# An antibody Fv against a peptidylprolyl isomerase

The starting design is an antibody Fv set against a peptidylprolyl isomerase from Metakinetoplastina. Every structure and binding outcome here is computed, not measured.

Target: MSRNDCVMMDKIIEGDGKTIPRQGSIVTLDYVGYLPDGRKFDSTIERGKPFVFRVGCGEVIKGWDEGIVQMSKGERSRLTMPPSLAFGSTGFPGIIPPNTVIVFEVTLLDVV

Starting design: VH: QVQLVQSGAEVKKPGASVKVSCKASGYLSKKGSMHWVRQAPGQGLEWMGRILFPFDMIKYAPRLQDRVTMTRDTSTSTVYMELSSLRSEDTAVYYCARQTLSEKDDSFVWGQGTTVTVSS VL: DVVMTQSPLSLPVTLGQPASISCKSSQSLVNSAGNTYLNWFQQRPGQSPRRLIYKASNRDSGVPDRFSGSGSGTDFTLKISRVEAEDVGVYYCMQSLHILSTFGQGTRLEIK

The two are predicted to dock like this:
Amino acid sequence: MSRNDCVMMDKIIEGDGKTIPRQGSIVTLDYVGYLPDGRKFDSTIERGKPFVFRVGCGEVIKGWDEGIVQMSKGERSRLTMPPSLAFGSTGFPGIIPPNTVIVFEVTLLDVV
Amino acid sequence: QVQLVQSGAEVKKPGASVKVSCKASGYLSKKGSMHWVRQAPGQGLEWMGRILFPFDMIKYAPRLQDRVTMTRDTSTSTVYMELSSLRSEDTAVYYCARQTLSEKDDSFVWGQGTTVTVSS
Amino acid sequence: DVVMTQSPLSLPVTLGQPASISCKSSQSLVNSAGNTYLNWFQQRPGQSPRRLIYKASNRDSGVPDRFSGSGSGTDFTLKISRVEAEDVGVYYCMQSLHILSTFGQGTRLEIK
Repeated sequence: MSRNDCVMMDKIIEGDGKTIPRQGSIVTLDYVGYLPDGRKFDSTIERGKPFVFRVGCGEVIKGWDEGIVQMSKGERSRLTMPPSLAFGSTGFPGIIPPNTVIVFEVTLLDVV
Repeated sequence: QVQLVQSGAEVKKPGASVKVSCKASGYLSKKGSMHWVRQAPGQGLEWMGRILFPFDMIKYAPRLQDRVTMTRDTSTSTVYMELSSLRSEDTAVYYCARQTLSEKDDSFVWGQGTTVTVSS
Repeated sequence: DVVMTQSPLSLPVTLGQPASISCKSSQSLVNSAGNTYLNWFQQRPGQSPRRLIYKASNRDSGVPDRFSGSGSGTDFTLKISRVEAEDVGVYYCMQSLHILSTFGQGTRLEIK
């Protein structure tokens, strides 16, 4: 049965409302990823380097491809995604358990 | 299937650094990890660390963490492993290995290996 | 660190006879969903390793059915029902549940 699985997005800081990524855009983000219990599993802030990728092209988890195209430059949002849009039933052994909801706080720094 | 092609053999002196590349070709899943594993002559496999995709989260073996750096160039699908302050015991074959962890594709593919020889 | 201990370290076998390799881990390799993260690799002389078994008992693609894996928790076994000449090589177990992966010492299989 098909479910209406989607990324839940909660805006924290407004972006410019006009510079919005499209499929194929190169985006630069800061993010922190959280497990449901609040533990961080990744942070660009702790690494000191923003993350860069091509959106909408399957270079990242589905929840990012679906969520980032809804943001504008400068926006910070909380993206909550079901396992089907994140790491599924396999998870990442040692880091993300199977069938786990994942939360990211994402700041869209640049769109090219 | 994904193939991994590593850079060529290196001969280095103690105290130098070496940077080995691992380029993925063919189909490449974005979810998974790239491991680096080395094997000294006549010895077993030693896990050095990994980069997790799609993130740049990296985990190093504690014995090597002060000397090893792993990086990724997304535009060329290439992962690099750099080992600094080389010693004679770093003489080994260095492998990259790609682990894919999707529900449709659970695979573990190895590169051909890169021989690094450290001698005076 | 999770220590992986293989036995025997050297395994001479007569062609056509069975072979059995033990791997013991210092910590459980079972996650909260009941999956076991134990891999078996084969390294033929002069070649890169190749995976034979994942999640303790699943044969990888293209691996002959004479290879089988069993066990859970901390005790694991790789069996070859009938050893063939092409099976000569070194066999490694590897755990991938914990944040730092580790290999066993290897078991050298030779035809006697």

Numbering is sequential along each chain. In CDR-H2, heavy-chain F55 sits in an aromatic pocket formed by target Y31, W64, F87 and F104, with heavy-chain M57 nearby. CDR-H1, CDR-H3 and the light chain meet the target stretch from F87 to P98.

## The pocket and its surroundings

Do heavy-chain F55→M and D56→W, with light-chain L97→S, weaken or strengthen binding? The phenylalanine occupies the pocket, the aspartate grazes target R47 and F51, and the leucine shares a backbone hydrogen bond with target G94.

Neither: predicted binding is steady, and the starting design stays. Methionine keeps the pocket contacts and adds target V60 and I61, tryptophan meets target F51, and the G94 bond disappears. Gains and losses may cancel.

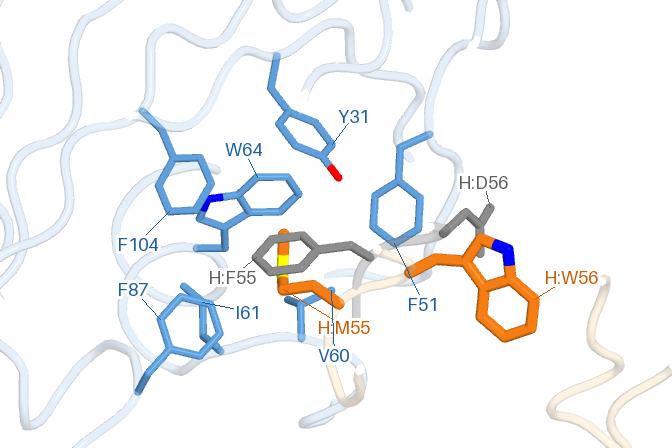
Heavy-chain F55→M and D56→W, with old side chains gray, new ones orange, and target residues including Y31, F51 and W64 blue. Dashes in these pictures mark polar contacts in a single prediction; the text follows the consensus of the predictions, so the two can differ.

Would heavy-chain K30→D and L101→K, with light-chain I99→M, give a better binder? The original lysine brushes target G58 and E59, and the isoleucine target G94. The leucine lies against target F92, its backbone hydrogen-bonded to T90.

No, the prediction is far worse. The variant cannot be placed reliably, so contacts offer no explanation.

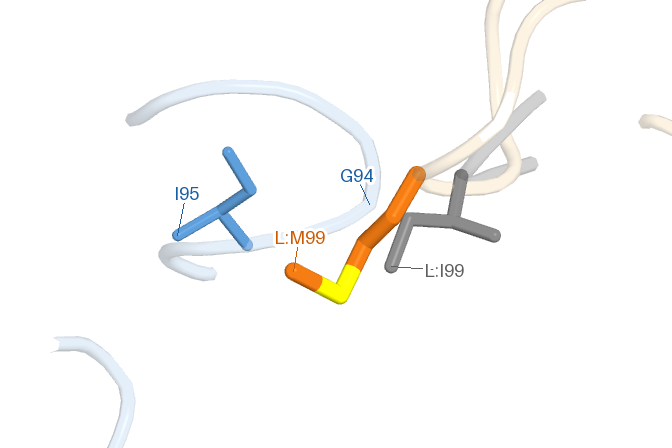
Light-chain I99→M beside target G94 and I95.

Would the design lose grip with heavy-chain M57→W? The methionine rests against target F41, D42 and I95.

No, its predicted grip tightens, making this the best design so far. Tryptophan keeps those partners, adds target F87, F92 and I96, and hydrogen-bonds to D42. Its broad ring and NH donor probably suit a hydrophobic patch bordered by an acid.

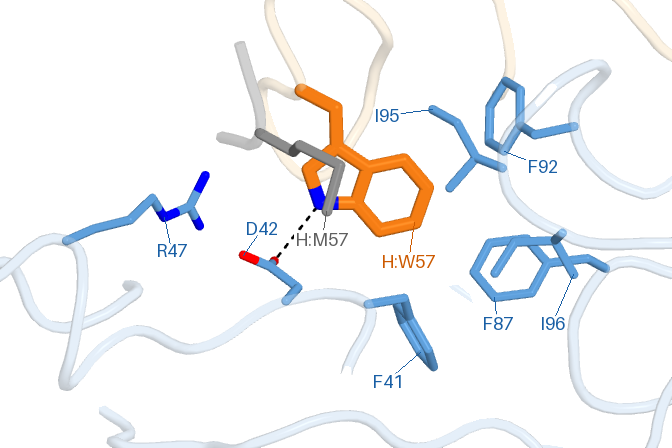
Heavy-chain M57→W among target F41, D42, F87, F92, I95 and I96.

Does heavy-chain F55→L make this binder better or worse? The phenylalanine now touches target Y31, F51, I61, W64 and F87.

It is predicted to be worse. Leucine keeps target F51 and W64 and reaches F104, but loses Y31, I61 and F87, suggesting that it fills the pocket less completely.

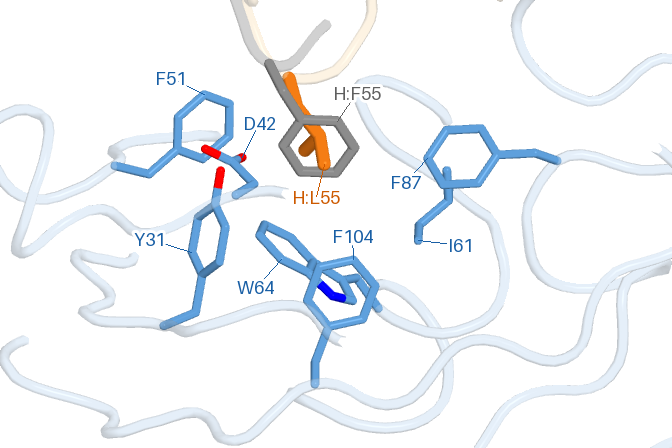
Heavy-chain F55→L among target Y31, F51, I61, W64, F87 and F104.

Is combining heavy-chain F55→L, W57→L and S102→T neutral for binding? The two aromatics cover the pocket and neighboring patch, while the serine has no stable partner.

No, it is computed to be strongly detrimental. Heavy-chain L57 touches only target D42 and I95, without the hydrogen bond. Shrinking both aromatics is the likely cause, though the mutations' shares are uncertain.

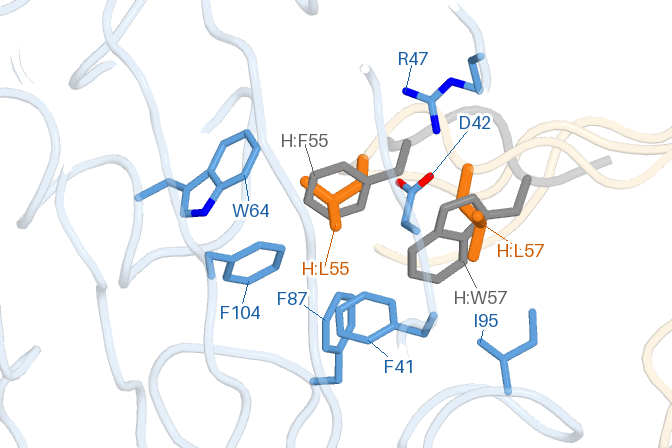
Heavy-chain F55→L and W57→L near target F41, D42, W64, F87 and I95.

## Along the target loop

Does light-chain L97→A weaken or strengthen binding? In the best design so far, this leucine only skims target P93 and G94.

Neither: modelled binding holds steady, and leucine is retained. Alanine skims the same residues, so the larger side chain probably contributes little.

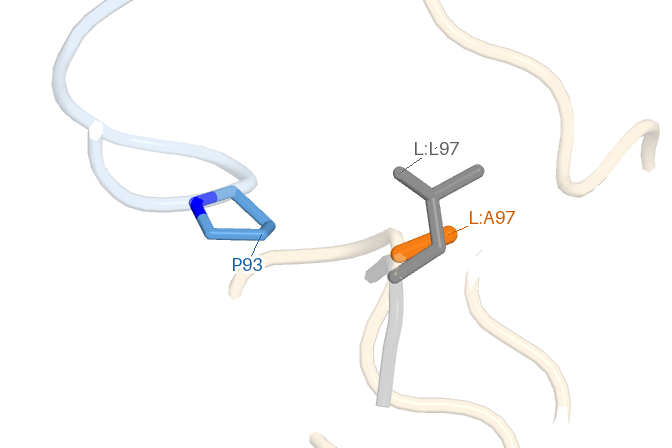
Light-chain L97→A beside target P93.

Would heavy-chain G32→D give a better binder? The glycine makes glancing contact with target F92.

No, a worse binder is predicted. Aspartate finds no lasting partner, and heavy-chain K31 loses its hydrogen bonds to target F87, T90 and G91. Added bulk or charge may divert that lysine.

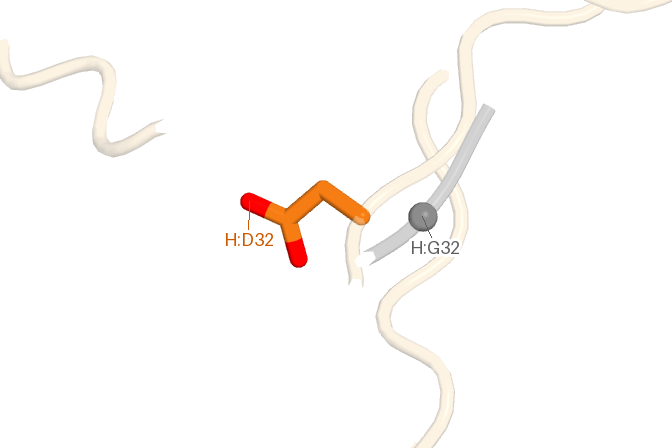
Heavy-chain G32→D, with no target residue close enough to draw.

## The pocket and the loop beside it

Would heavy-chain F55→H cost the design its grip? The phenylalanine lies among the target's pocket aromatics and I61.

Yes, the predicted grip loosens greatly. Histidine touches target V60, I61 and W64 and hydrogen-bonds to the I61 backbone, but leaves Y31, F51 and F87. A polar ring appears poorly suited to this hydrophobic pocket.

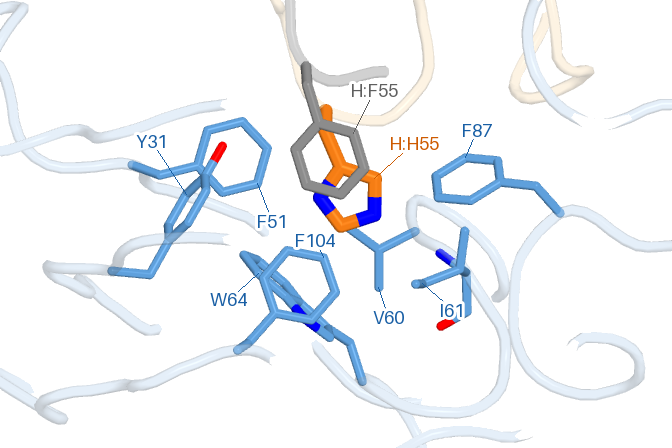
Heavy-chain F55→H among target Y31, V60, I61, W64 and F87.

Do heavy-chain K31→R and L101→Q, with light-chain I99→V, make a better or worse binder? The lysine hydrogen-bonds to target F87, T90 and G91 and touches F92. The leucine now lacks a consistent contact, and the isoleucine grazes target G94.

The variant is predicted to be much worse. No dependable binding arrangement emerges, leaving the cause unresolved.

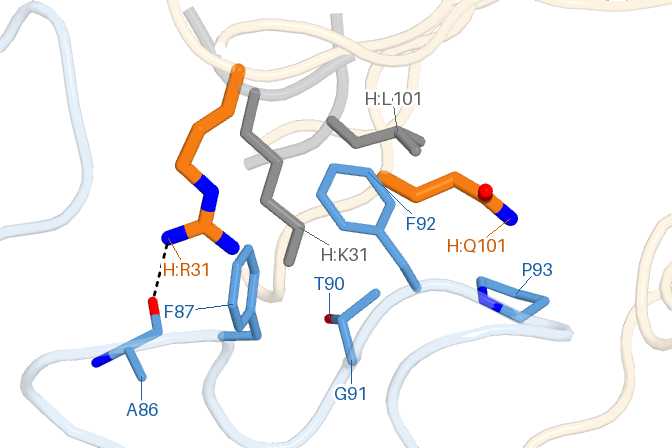
Heavy-chain K31→R and L101→Q near target F87, T90, G91 and F92.

Is heavy-chain K31→R neutral when joined by heavy-chain L52→I and S102→T? The lysine holds the bonds just described, the leucine meets target F92, and the serine has no regular partner.

No, the combination is computed to be beneficial, and all three mutations carry forward. Arginine rests on target F87 and bonds to its backbone, isoleucine keeps target F92, and threonine brushes target T90. Heavy-chain F55 regains target F104, while heavy-chain E103 engages target G88 and S89. The interface may settle better overall, but no single mutation can take the credit.

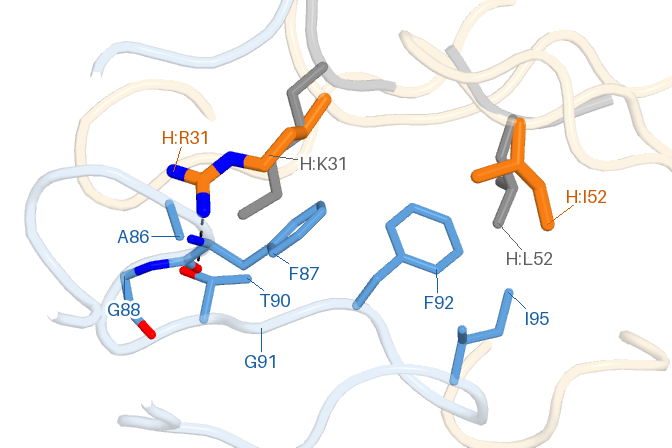
Heavy-chain K31→R and L52→I near target F87, G88, T90 and F92.

## The CDR-H2 contacts

Do heavy-chain W57→L and light-chain I99→V weaken or strengthen binding? The tryptophan covers target F41, D42, F87, I95 and I96, and the isoleucine now rests on target G94.

They sharply weaken predicted binding. Valine meets target I95, while leucine keeps only target D42 and I95 and forms no hydrogen bond. Losing the broad ring is the likelier problem.

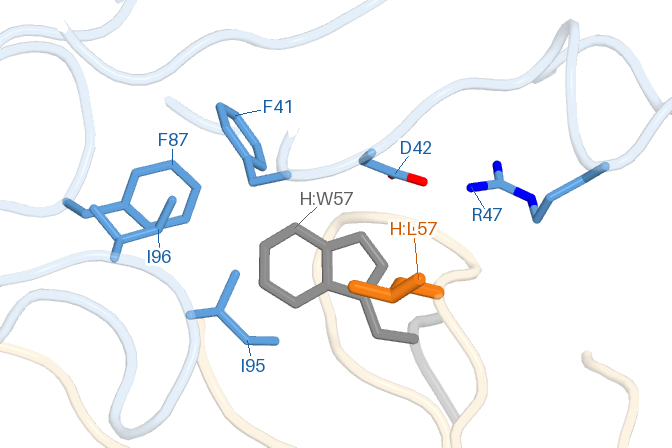
Heavy-chain W57→L among target F41, D42, F87, I95 and I96.

Would heavy-chain F55→L with W57→L give a better binder? The phenylalanine contacts the pocket aromatics plus target V60 and I61, and the tryptophan spans the adjacent patch.

No, the expected binding is far worse. Heavy-chain L55 nestles only against target F41, though its backbone bond to target R47 survives, and heavy-chain L57 hardly reaches the target. Two leucines seem too small for this surface.

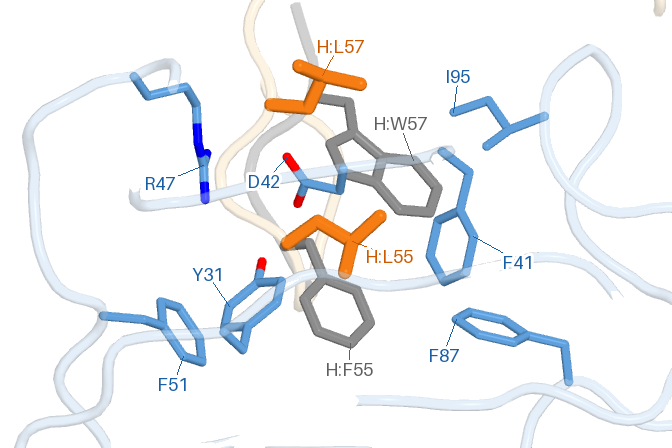
Heavy-chain F55→L and W57→L near target Y31, F41, D42, R47 and I95.

Would the grip slip with heavy-chain D56→E? The aspartate's backbone hydrogen-bonds to target R47.

Yes, the modelled grip loosens. Glutamate merely brushes target R47 and K49, and heavy-chain positions 55 and 56 both lose their backbone bonds to that arginine. Since charge is unchanged, the extra length may disturb the backbone's placement.

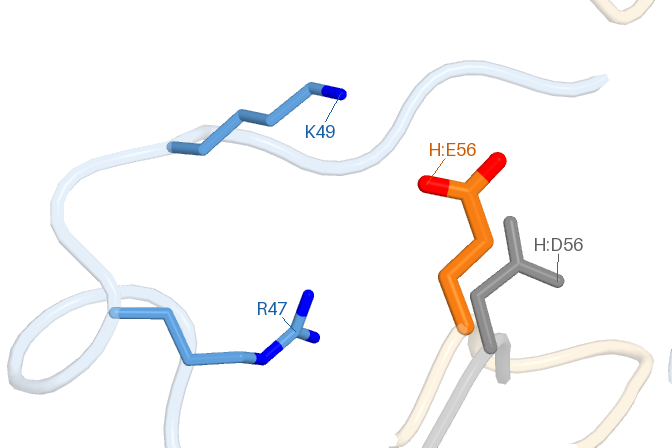
Heavy-chain D56→E beside target R47 and K49.

## The edges of the interface

Do heavy-chain S29→G and light-chain I99→V make the binder better or worse? The serine touches target E59, and the isoleucine target G94.

It is predicted to be better, and both mutations are kept. Valine contacts target G94 and I95. Glycine eases away from target E59, whose backbone now hydrogen-bonds with heavy-chain Y27, and heavy-chain R31 gains target F92. A more flexible CDR-H1, a closer light-chain fit, or both may be responsible.

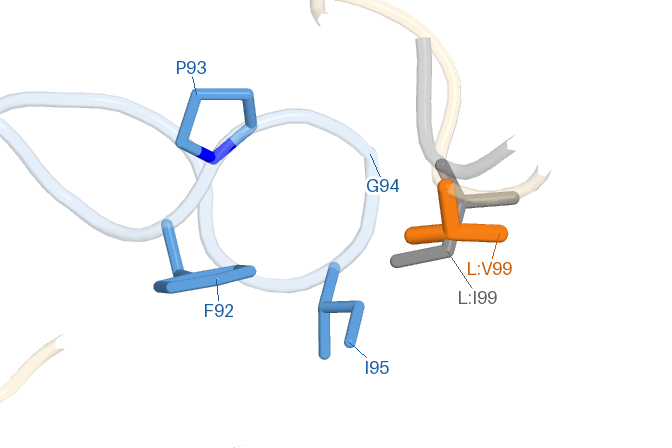
Light-chain I99→V beside target F92, P93, G94 and I95.

## The whole interface

The best design overall carries heavy-chain S29→G, K31→R, L52→I, M57→W and S102→T, plus light-chain I99→V. It is predicted to bind far better than the start, with a confidently modelled interface.

Final design: VH: QVQLVQSGAEVKKPGASVKVSCKASGYLGKRGSMHWVRQAPGQGLEWMGRIIFPFDWIKYAPRLQDRVTMTRDTSTSTVYMELSSLRSEDTAVYYCARQTLTEKDDSFVWGQGTTVTVSS VL: DVVMTQSPLSLPVTLGQPASISCKSSQSLVNSAGNTYLNWFQQRPGQSPRRLIYKASNRDSGVPDRFSGSGSGTDFTLKISRVEAEDVGVYYCMQSLHVLSTFGQGTRLEIK

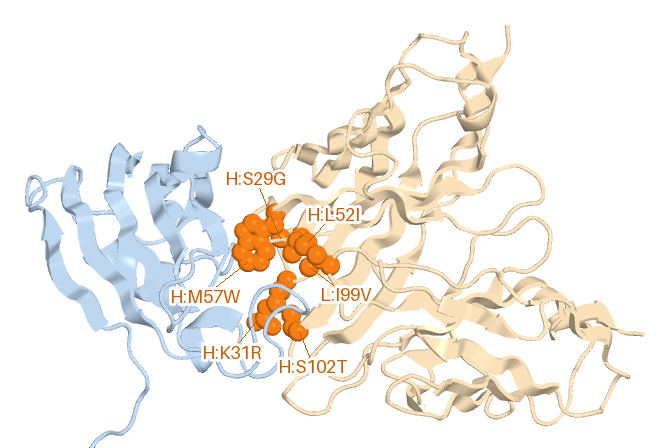
The final complex, with the target pale blue, the binder pale orange, and side chains that differ from the start as orange spheres.

The predictions favor an interface built on CDR-H2. Heavy-chain position 55 wants a large nonpolar side chain: phenylalanine, or possibly methionine, which is tried only in combination. Heavy-chain position 57 favors tryptophan, for its broad packing and hydrogen bond to target D42. Between them, aspartate preserves the backbone bonds to target R47.

Around this core, the favored design sets heavy-chain R31, I52, L101 and E103 and light-chain V99 along target F87 to I95, although their individual contributions are untested. Light-chain position 97 tolerates alanine. On the heavy chain, the predictions argue against leucine at 55 or 57, histidine at 55, glutamate at 56 and aspartate at 32.